The target was a cyclic nucleotide-binding domain-containing protein from Angelakisella massiliensis: MEVIRDSAVLRKWIDAFHLQDYVSEDLLKIAEVHIYSSGEYIAKEGTHTPYFYFLVHGDSISYSYTCTGRIHCESYMSGFGILGQAAALWEQPAFNDVLALTECTCIALRMELCRKQLLEDVKFLRFVTYWMAQHVRENAFRHNPLEVRTAKFILQVAQGDIFRFNLSQCADILETSYRHLLRVIKQMCTVGLLERKGNGYRILNREELTRLSQGQIHLAGEEKEDS

The starting binder was a 119-residue nanobody: EVQLLESGGGLVQPGGSLRLSCAASGRTSRIFAMAWFRQAPGKERELVSEIIGDSSTTYADSVKGRFTISRDNSKNTLYLQMNSLKPEDTAVYYCNADQVRDGRSVEYWGQGTLVTVSS

Co-folded model of the target and the binder:
């Protein structure tokens, strides 16, 4: 992890995400920029985390292990998110591992400088409460069929029309087997939603992929031949 | 070091379109912002559009709705789609990048590409 002390870098990120709208304290006084390389832990379960973070760039996964050693994905964040709302803000140890899947940039609020002020800051608390409410709603989505969840994930992480992502990590995020995920992706290619492009996939029909992500259509291979 | 090379400038009639490209080469890791600037003859260089990270975009008021900035990270290339061009858009357009190096912001500039909008 690298700490960036240049206030010009910090100011650009604060402005890009309008972070000052969520915090009454001057962020230039209480925050710094942290950069994590791909594969670094942003937090490890059971450790003290002295920062509340805004994730402003990169992909990360928050996960724990079951008693049988399987990965349980608590959340996947891409581009923007928050960390420490359940642990660092309340002086609790981290509940999960948080792993940088790509290079991640975080705006780190130093809890030793600002915890008391943040816990009394209605503007900040409204933001955190709203963000957590959206997370509760997203957890209900994990009960949808894999084809629906996969379509939504592809639409969320694609860069333009190109979906390029490690499929083993994708299977972990979607809490499915690699083999089942591959079958769903192959079905999407077969019906003309995707096409293989090098190490990734091109979205051929964004409209239909969006309808699939909303449960409005089904992939071929589900039985329904009229009797 | 990062090197920026612009292309796609030229002469176009009012109402026309151009697409500018900027290829970044060298040690391009940790580039966190890219932008297009322009400088008309006798005027100061002004920000046209900026992209920070992957998705945070801003535009000068004079180009909103006509210009679109985009970035292809797989090719380290910045684009500016310019539509509905006006004579006042005539300028040298510069690619700009901000990189984090040794805990500091380092700024890079391209050599520029000329855009002329006239009948």
């Amino acid at each position: 992890m690298e700490v960036i002390r240049d206030s010009a870098v910090l100011r650009k990120w604060i402005d890009a995400f309008h972070l000052q709208d969520y915090v009454s304290e001057d962020l230039l006084k209480i925050a710094e920029v942290h950069i994590y390389s791909s594969g670094e832990y942003i937090a490890k379960e059971g450790t003290h985390t002295p920062y509340f973070y805004f994730l402003v760039h990169g992909d990360s996964i928050s996960y724990s292990y079951t008693c049988t050693g399987r990965i349980h994905c608590e959340s996947y964040m891409s581009g923007f998110g928050i960390l420490g709302q359940a642990a660092a803000l309340w002086e609790q140890p981290a509940f999960n591992d948080v792993l940088a899947l790509t290079e991640c940039t975080c705006i780190a609020l130093r809890m030793e400088l600002c915890r008391k002020q943040l816990l009394e800051d209605v503007k900040f608390l409204r933001f955190v409460t709203y963000w957590m409410a959206q997370h509760v709603r997203e957890n209900a989505f994990r009960h949808n069929p894999l084809e629906v969840r996969t379509a939504k994930f592809i639409l969320q992480v694609a860069q333009g029309d190109i979906f390029r992502f490690n499929l083993s990590q994708c299977a972990d995020i979607l809490e499915t087997s690699y083999r089942h995920l591959l079958r769903v992706i192959k079905q999407m290619c077969t019906v003309g939603l995707l096409e293989r492009k090098g190490n990734g996939y091109r979205i051929l029909n964004r409209e239909e992929l969006t309808r699939l992500s909303q449960g409005q259509i089904h992939l071929a291979g589900e039985e329904k031949e009229d009797s | 070091e990062v090197q920026l090379l612009e292309s796609g400038g030229g002469l176009v009639q009012p109402g026309g379109s151009l697409r500018l490209s900027c290829a970044a080469s060298g040690r391009t890791s940790r580039i966190f912002a890219m932008a297009w600037f322009r400088q008309a003859p006798g005027k100061e260089r002004e920000l046209v559009s900026e992209i920070i990270g992957d998705s945070s975009t801003t535009y000068a008021d004079s180009v909103k709705g006509r210009f679109t900035i985009s970035r292809d990270n797989s090719k380290n290339t910045l684009y500016l789609q310019m539509n509905s061009l006006k004579p006042e858009d005539t300028a040298v357009y510069y690619c700009n990048a901000d990189q984090v190096r040794d805990g500091r912001s380092v700024e890079y500039w391209g050599q520029g590409t000329l855009v002329t909008v006239s009948s």

The site combined the target's helical residues Val9, Lys12, Trp13, Ala16 and Phe17, strand residues Glu2, Ile4, Ile35 and His57, and loop residues Arg5, Asp6 and Glu103. Numbering ran sequentially along each chain, not by an antibody scheme.

All structures and outcomes here were computed, not measured in an assay. Each mutant was made by changing binder residues in the template, meaning the best design up to that point.

## Mutant 1: Ile52Leu

Ile52Leu altered a CDR2 residue that rested against the target's Trp13 and Ala16. Relative to the template, it made the predicted interaction much weaker and was dropped. The mutant could not be placed reliably on the target. Leucine is the same size as isoleucine but branches farther from the backbone, so shape probably mattered here.

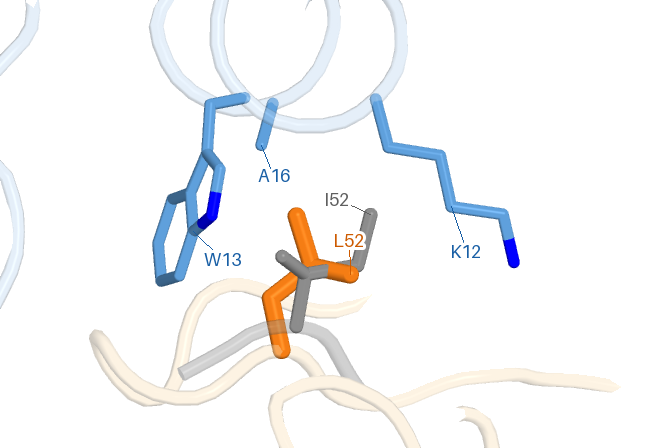
Ile52Leu laid onto the template's pose, with the old side chain gray, the new one orange, and target Lys12, Trp13 and Ala16 blue. Throughout, dashed lines are the polar contacts of just the one model drawn; some don't hold up in repeat predictions, and the text doesn't count them.

## Mutant 2: Gly53Ser

Gly53Ser added a small side chain where CDR2 grazed the target's Trp13 and His57. According to the model, it likely diminished binding sharply, so glycine stayed. No dependable pose emerged. There may have been little room, or the loop may have needed a backbone conformation that glycine adopts easily.

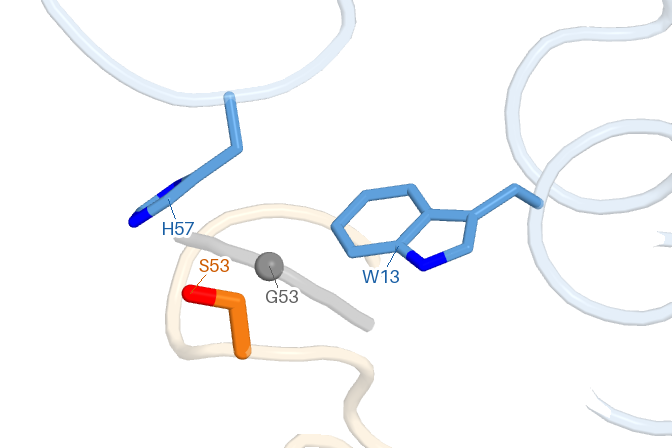
Gly53Ser beside target Trp13 and His57.

## Mutant 3: Ile52Val

Ile52Val removed one carbon from the side chain lying against the target's Trp13 and Ala16. With this change, engagement was expected to be enhanced, and the mutant became the template. Val52 kept both contacts and also met target Lys12, although the binder's Gly103 lost its backbone hydrogen bond to target Glu2. Unlike leucine, valine retains isoleucine's branch at the beta carbon, and its smaller size may have let CDR2 settle against the helix.

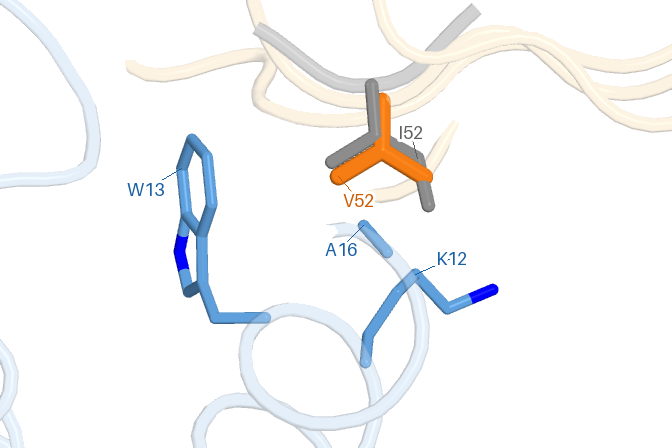
Ile52Val with target Lys12, Trp13 and Ala16.

## Mutant 4: Phe32His, Asp54Lys

Phe32His replaced a CDR1 ring nestled among the target's Val9, Lys12 and Trp13, while Asp54Lys replaced a CDR2 hydrogen-bond partner of target His57. The model reported severely impaired binding, and neither change was kept. It gave no trustworthy pose. A polar ring on a largely hydrophobic patch or the charge reversal could have been responsible.

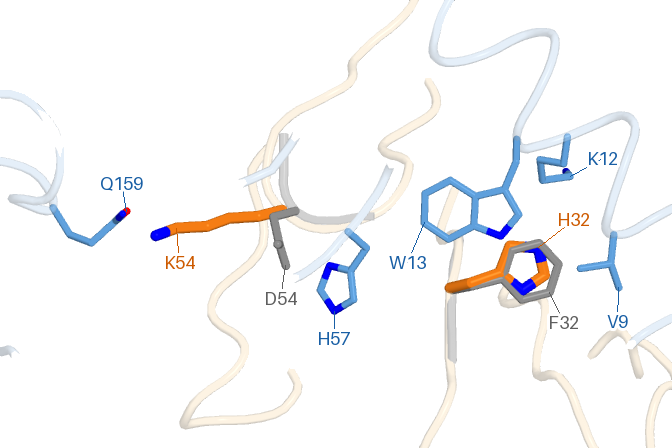
Phe32His and Asp54Lys laid onto the template's pose, with target Val9, Lys12, Trp13 and His57.

## Mutant 5: Gly53Tyr

Gly53Tyr put a large ring where glycine only brushed the target's Trp13. Compared with the template, the modelled interaction was far weaker, and the change was discarded. The binder's position was left uncertain. As with serine, crowding or a strained loop was a plausible cause.

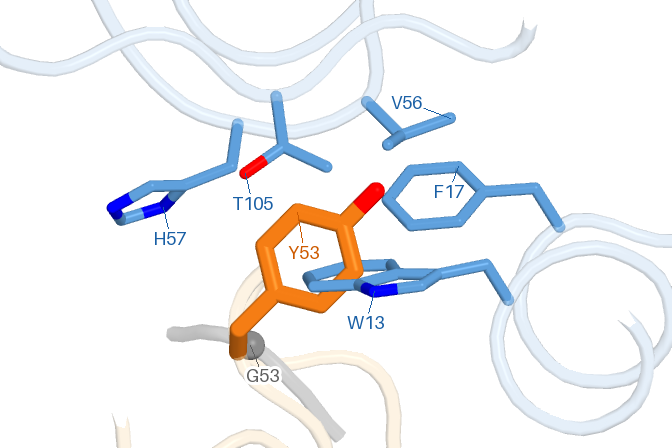
Gly53Tyr laid onto the template's pose, near target Trp13, Phe17, Val56, His57 and Thr105.

## Mutant 6: Phe32Ile, Glu50Asp

Phe32Ile removed the ring that met the target's Val9, Lys12 and Trp13, and Glu50Asp shortened a CDR2 acid salt-bridged to that same lysine. By the model's account, the pair likely diminished binding greatly, so the template stood. No reliable complex was obtained. Isoleucine may have covered the patch poorly, or aspartate may have fallen short of the lysine.

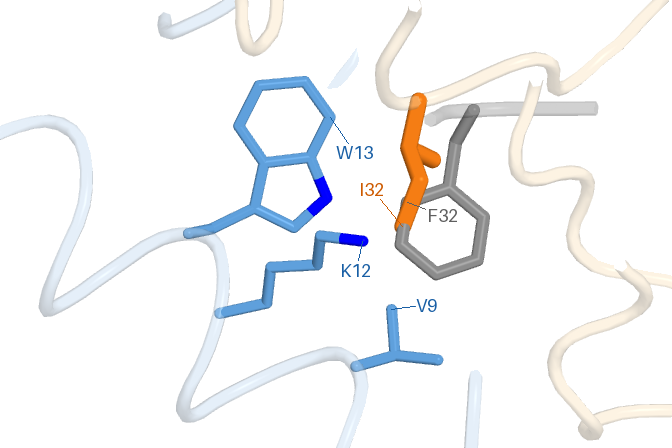
Phe32Ile with target Val9, Lys12 and Trp13.

## Mutant 7: Phe32Leu, Asp54Gly

Phe32Leu put an aliphatic side chain where the ring had touched the target's Val9, Lys12 and Trp13, and Asp54Gly removed the side chain hydrogen-bonded to target His57. A binder with both was expected to engage far less well, and neither was retained. Its placement was unresolved. All three mutants lacking Phe32 had fared badly, suggesting a need for the phenyl ring, but each carried a second change.

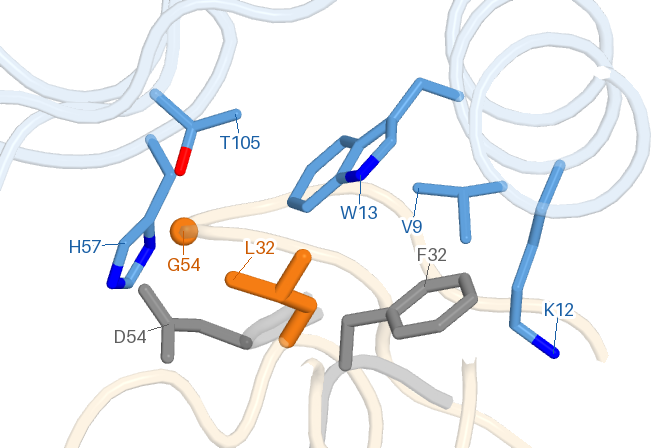
Phe32Leu and Asp54Gly with target Val9, Lys12, Trp13 and His57.

## Mutant 8: Arg30Asn

Arg30Asn replaced a CDR1 arginine that formed salt bridges with the target's Glu2 and Glu103 and leaned on its Ile35. Against the template, the predicted interaction was much weaker, so arginine remained. No convincing pose was found. Short, neutral asparagine presumably lacked the reach and charge to hold both acids.

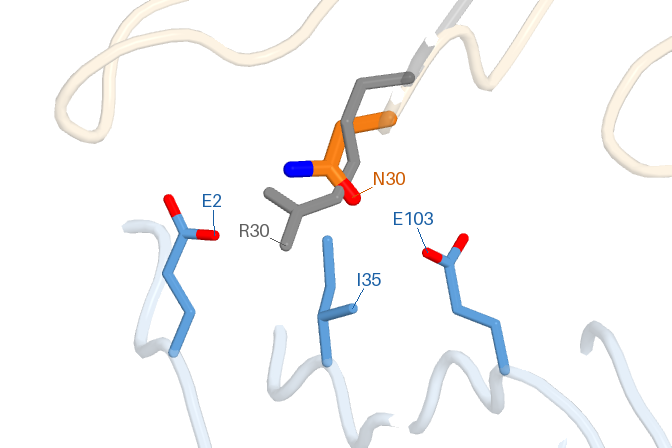
Arg30Asn with target Glu2, Ile35 and Glu103.

## Mutant 9: Glu50Arg

Glu50Arg reversed the charge of a residue salt-bridged to the target's Lys12. The model indicated that binding was likely about the same, and the change was not adopted. The pose was different, however: Arg50 lay against target Tyr65 and hydrogen-bonded to the backbone of target Gly69. Repulsion from the lysine may have favored this move, so the result did not show that the original interface tolerated arginine.

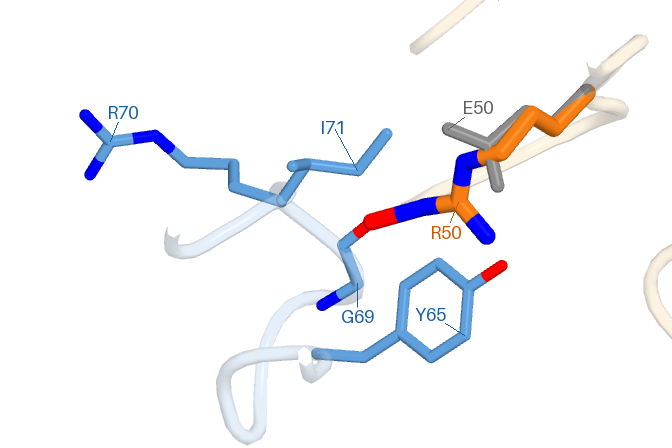
Glu50Arg, with the old binder laid onto the new pose, near target Tyr65, Gly69, Arg70 and Ile71.

## Mutant 10: Asp54Asn, Ser56Ala, Asp98Glu

Asp54Asn neutralized the hydrogen-bond partner of target His57. Ser56Ala trimmed a CDR2 residue that touched target Ala16 and hydrogen-bonded to its backbone, and Asp98Glu lengthened a CDR3 acid paired with target Lys12. The prediction was improved binding, and all three entered the template.

Asn54 only skimmed target His57, while Ala56 sat against target Ala16 and Phe17. Glu98 kept the salt bridge to target Lys12, and the binder's Glu50 gained packing against that lysine. Better hydrophobic contact or an easier reach to the lysine might have helped, but no change was tested alone.

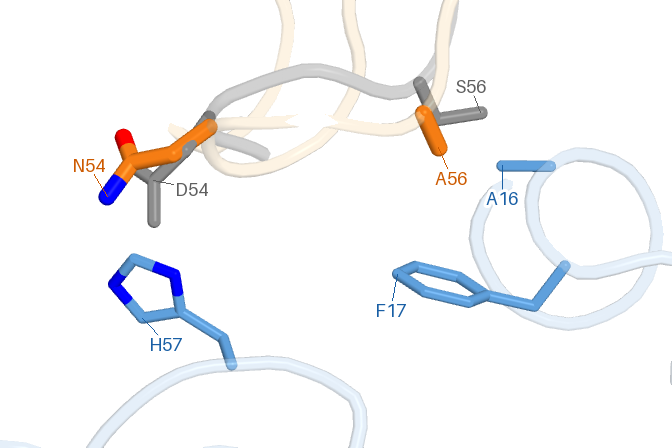
Ser56Ala and Asp54Asn with target Ala16, Phe17 and His57.

## Mutant 11: Gly53Phe, Ala56His, Val100Ile

Gly53Phe enlarged the residue grazing target Trp13 and His57, Ala56His the one against target Ala16 and Phe17, and Val100Ile a CDR3 residue against target Ile4 and Val9. Together they made the computed interaction far weaker than the template's, and the mutant was set aside. It had no credible pose. Given the earlier changes at Gly53, phenylalanine was a likely culprit, though the others could have contributed.

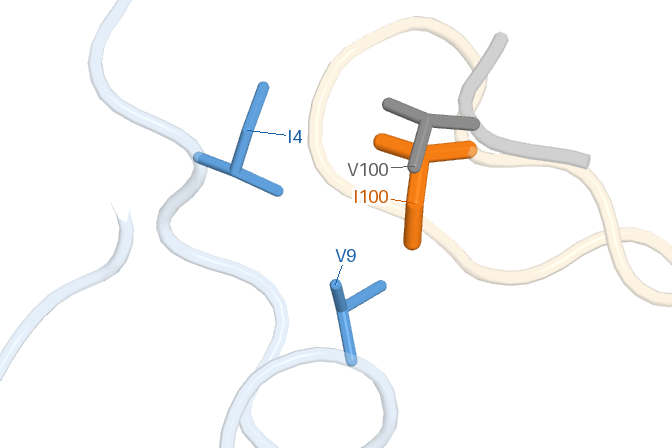
Val100Ile laid onto the template's pose, with target Ile4 and Val9.

## Mutant 12: Ser55Thr, Val100Ile

Ser55Thr added a methyl group to a CDR2 residue at the edge of target Phe17, and Val100Ile added one to the residue contacting target Ile4 and Val9. According to the model, the pair likely enhanced binding, and both were carried forward. The contact partners stayed the same and so did not explain the gain. Isoleucine may have filled its hydrophobic patch better, but its effect was not separated from that of Thr55.

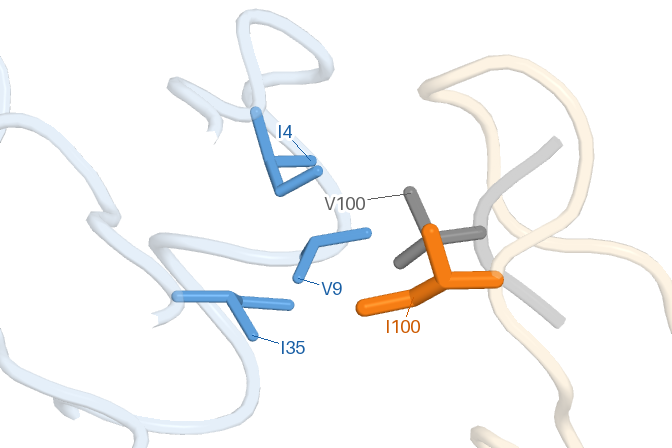
Val100Ile with target Ile4, Val9 and Ile35.

## Mutant 13: Gly53Tyr, Ser105Arg

Gly53Tyr replaced the glycine lightly touching target Trp13 and His57, and Ser105Arg altered a CDR3 residue whose backbone hydrogen-bonded to target Asp6. With both, engagement was predicted to be heavily impaired, and the template was unchanged.

Tyr53 pressed against target Trp13 and His57, while Arg105 kept the backbone bond and reached target Val9. However, the binder's Phe32 lost contact with target Trp13, and its Ala56 with target Phe17. The tyrosine may have wedged the surfaces apart, making new contacts at the cost of more useful ones.

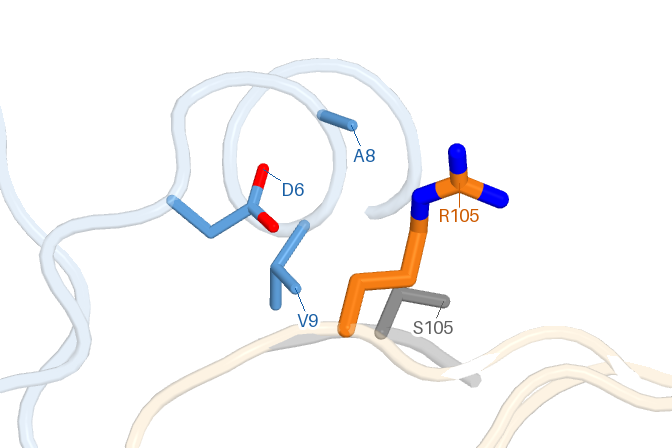
Ser105Arg with target Asp6, Ala8 and Val9.

## Mutant 14: Arg30His, Val52Met, Ile100Leu

Arg30His replaced the arginine bridging target Glu2 and Glu103 beside Ile35. Val52Met lengthened the residue against target Lys12, Trp13 and Ala16, and Ile100Leu reshaped the one against target Ile4 and Val9. The model returned greatly impaired binding, and none was kept.

His30 touched and hydrogen-bonded to target Glu103 but formed no salt bridges. Met52 and Leu100 kept their partners, while the binder's Ser105 lost its backbone bond to target Asp6. Lost charge pairing and a poorer fit could both have contributed.

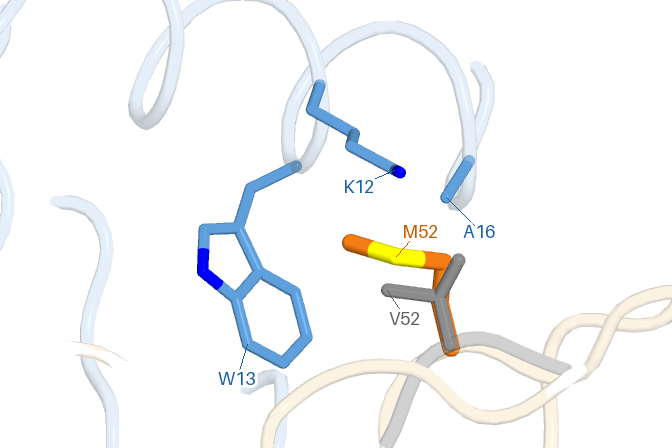
Val52Met with target Lys12, Trp13 and Ala16.

## Mutant 15: Arg30His

Arg30His alone replaced the arginine that paired with target Glu2 and Glu103 and rested on target Ile35. Relative to the template, it made the predicted interaction weaker and was dropped. His30 made only a hydrogen bond to target Glu103, probably because histidine is shorter and mostly neutral. The loss was smaller than in mutant 14, suggesting that Val52Met, Ile100Leu or both had done further harm there.

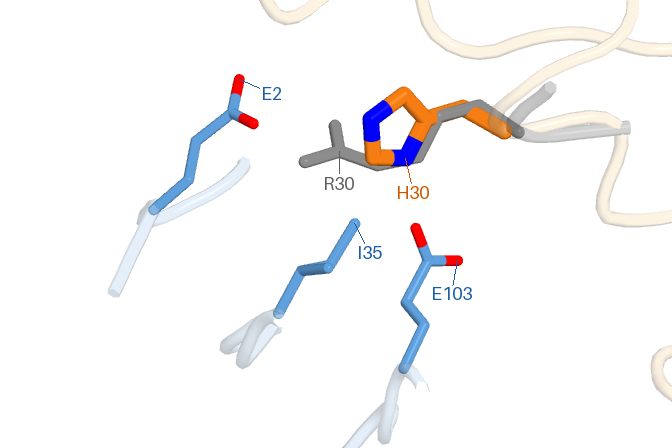
Arg30His with target Glu2, Ile35 and Glu103.

## The resulting design

Mutant 12 was the best overall and was predicted to bind far better than the start. It carried Ile52Val, Asp54Asn, Ser55Thr, Ser56Ala, Asp98Glu and Val100Ile, and its interface was modelled with confidence.

Its sequence was: EVQLLESGGGLVQPGGSLRLSCAASGRTSRIFAMAWFRQAPGKERELVSEIVGNTATTYADSVKGRFTISRDNSKNTLYLQMNSLKPEDTAVYYCNAEQIRDGRSVEYWGQGTLVTVSS

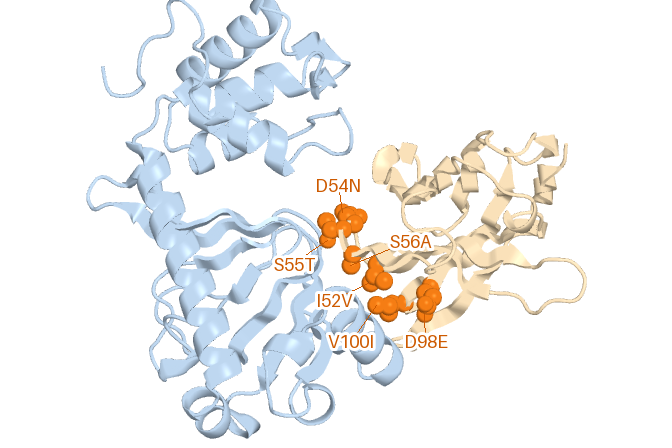
The whole final complex, with the target pale blue, the binder pale orange, and side chains that differ from the start as orange spheres.

## What the predictions favored

The predictions favored a compact hydrophobic center flanked by matched charges. On the binder, that meant a long, positive Arg30 for target Glu2 and Glu103, and glutamates at 50 and 98 for target Lys12. The target's helix was best covered by aromatic Phe32, small beta-branched Val52 and small nonpolar Ala56. Hydrophobic Ile100 met target Ile4 and Val9, and the backbone of Ser105 held target Asp6. The preferences at binder positions 32, 54, 55, 56, 98 and 100 were less certain, since they rested on combined changes.

The predictions argued against adding a side chain at Gly53, putting leucine and possibly methionine at 52, swapping Arg30 for a shorter neutral residue and, less directly, giving up Phe32. Reversing the charge at 50 moved the binder without benefit. Every predicted gain came from conservative changes that preserved the salt bridges and the phenyl ring.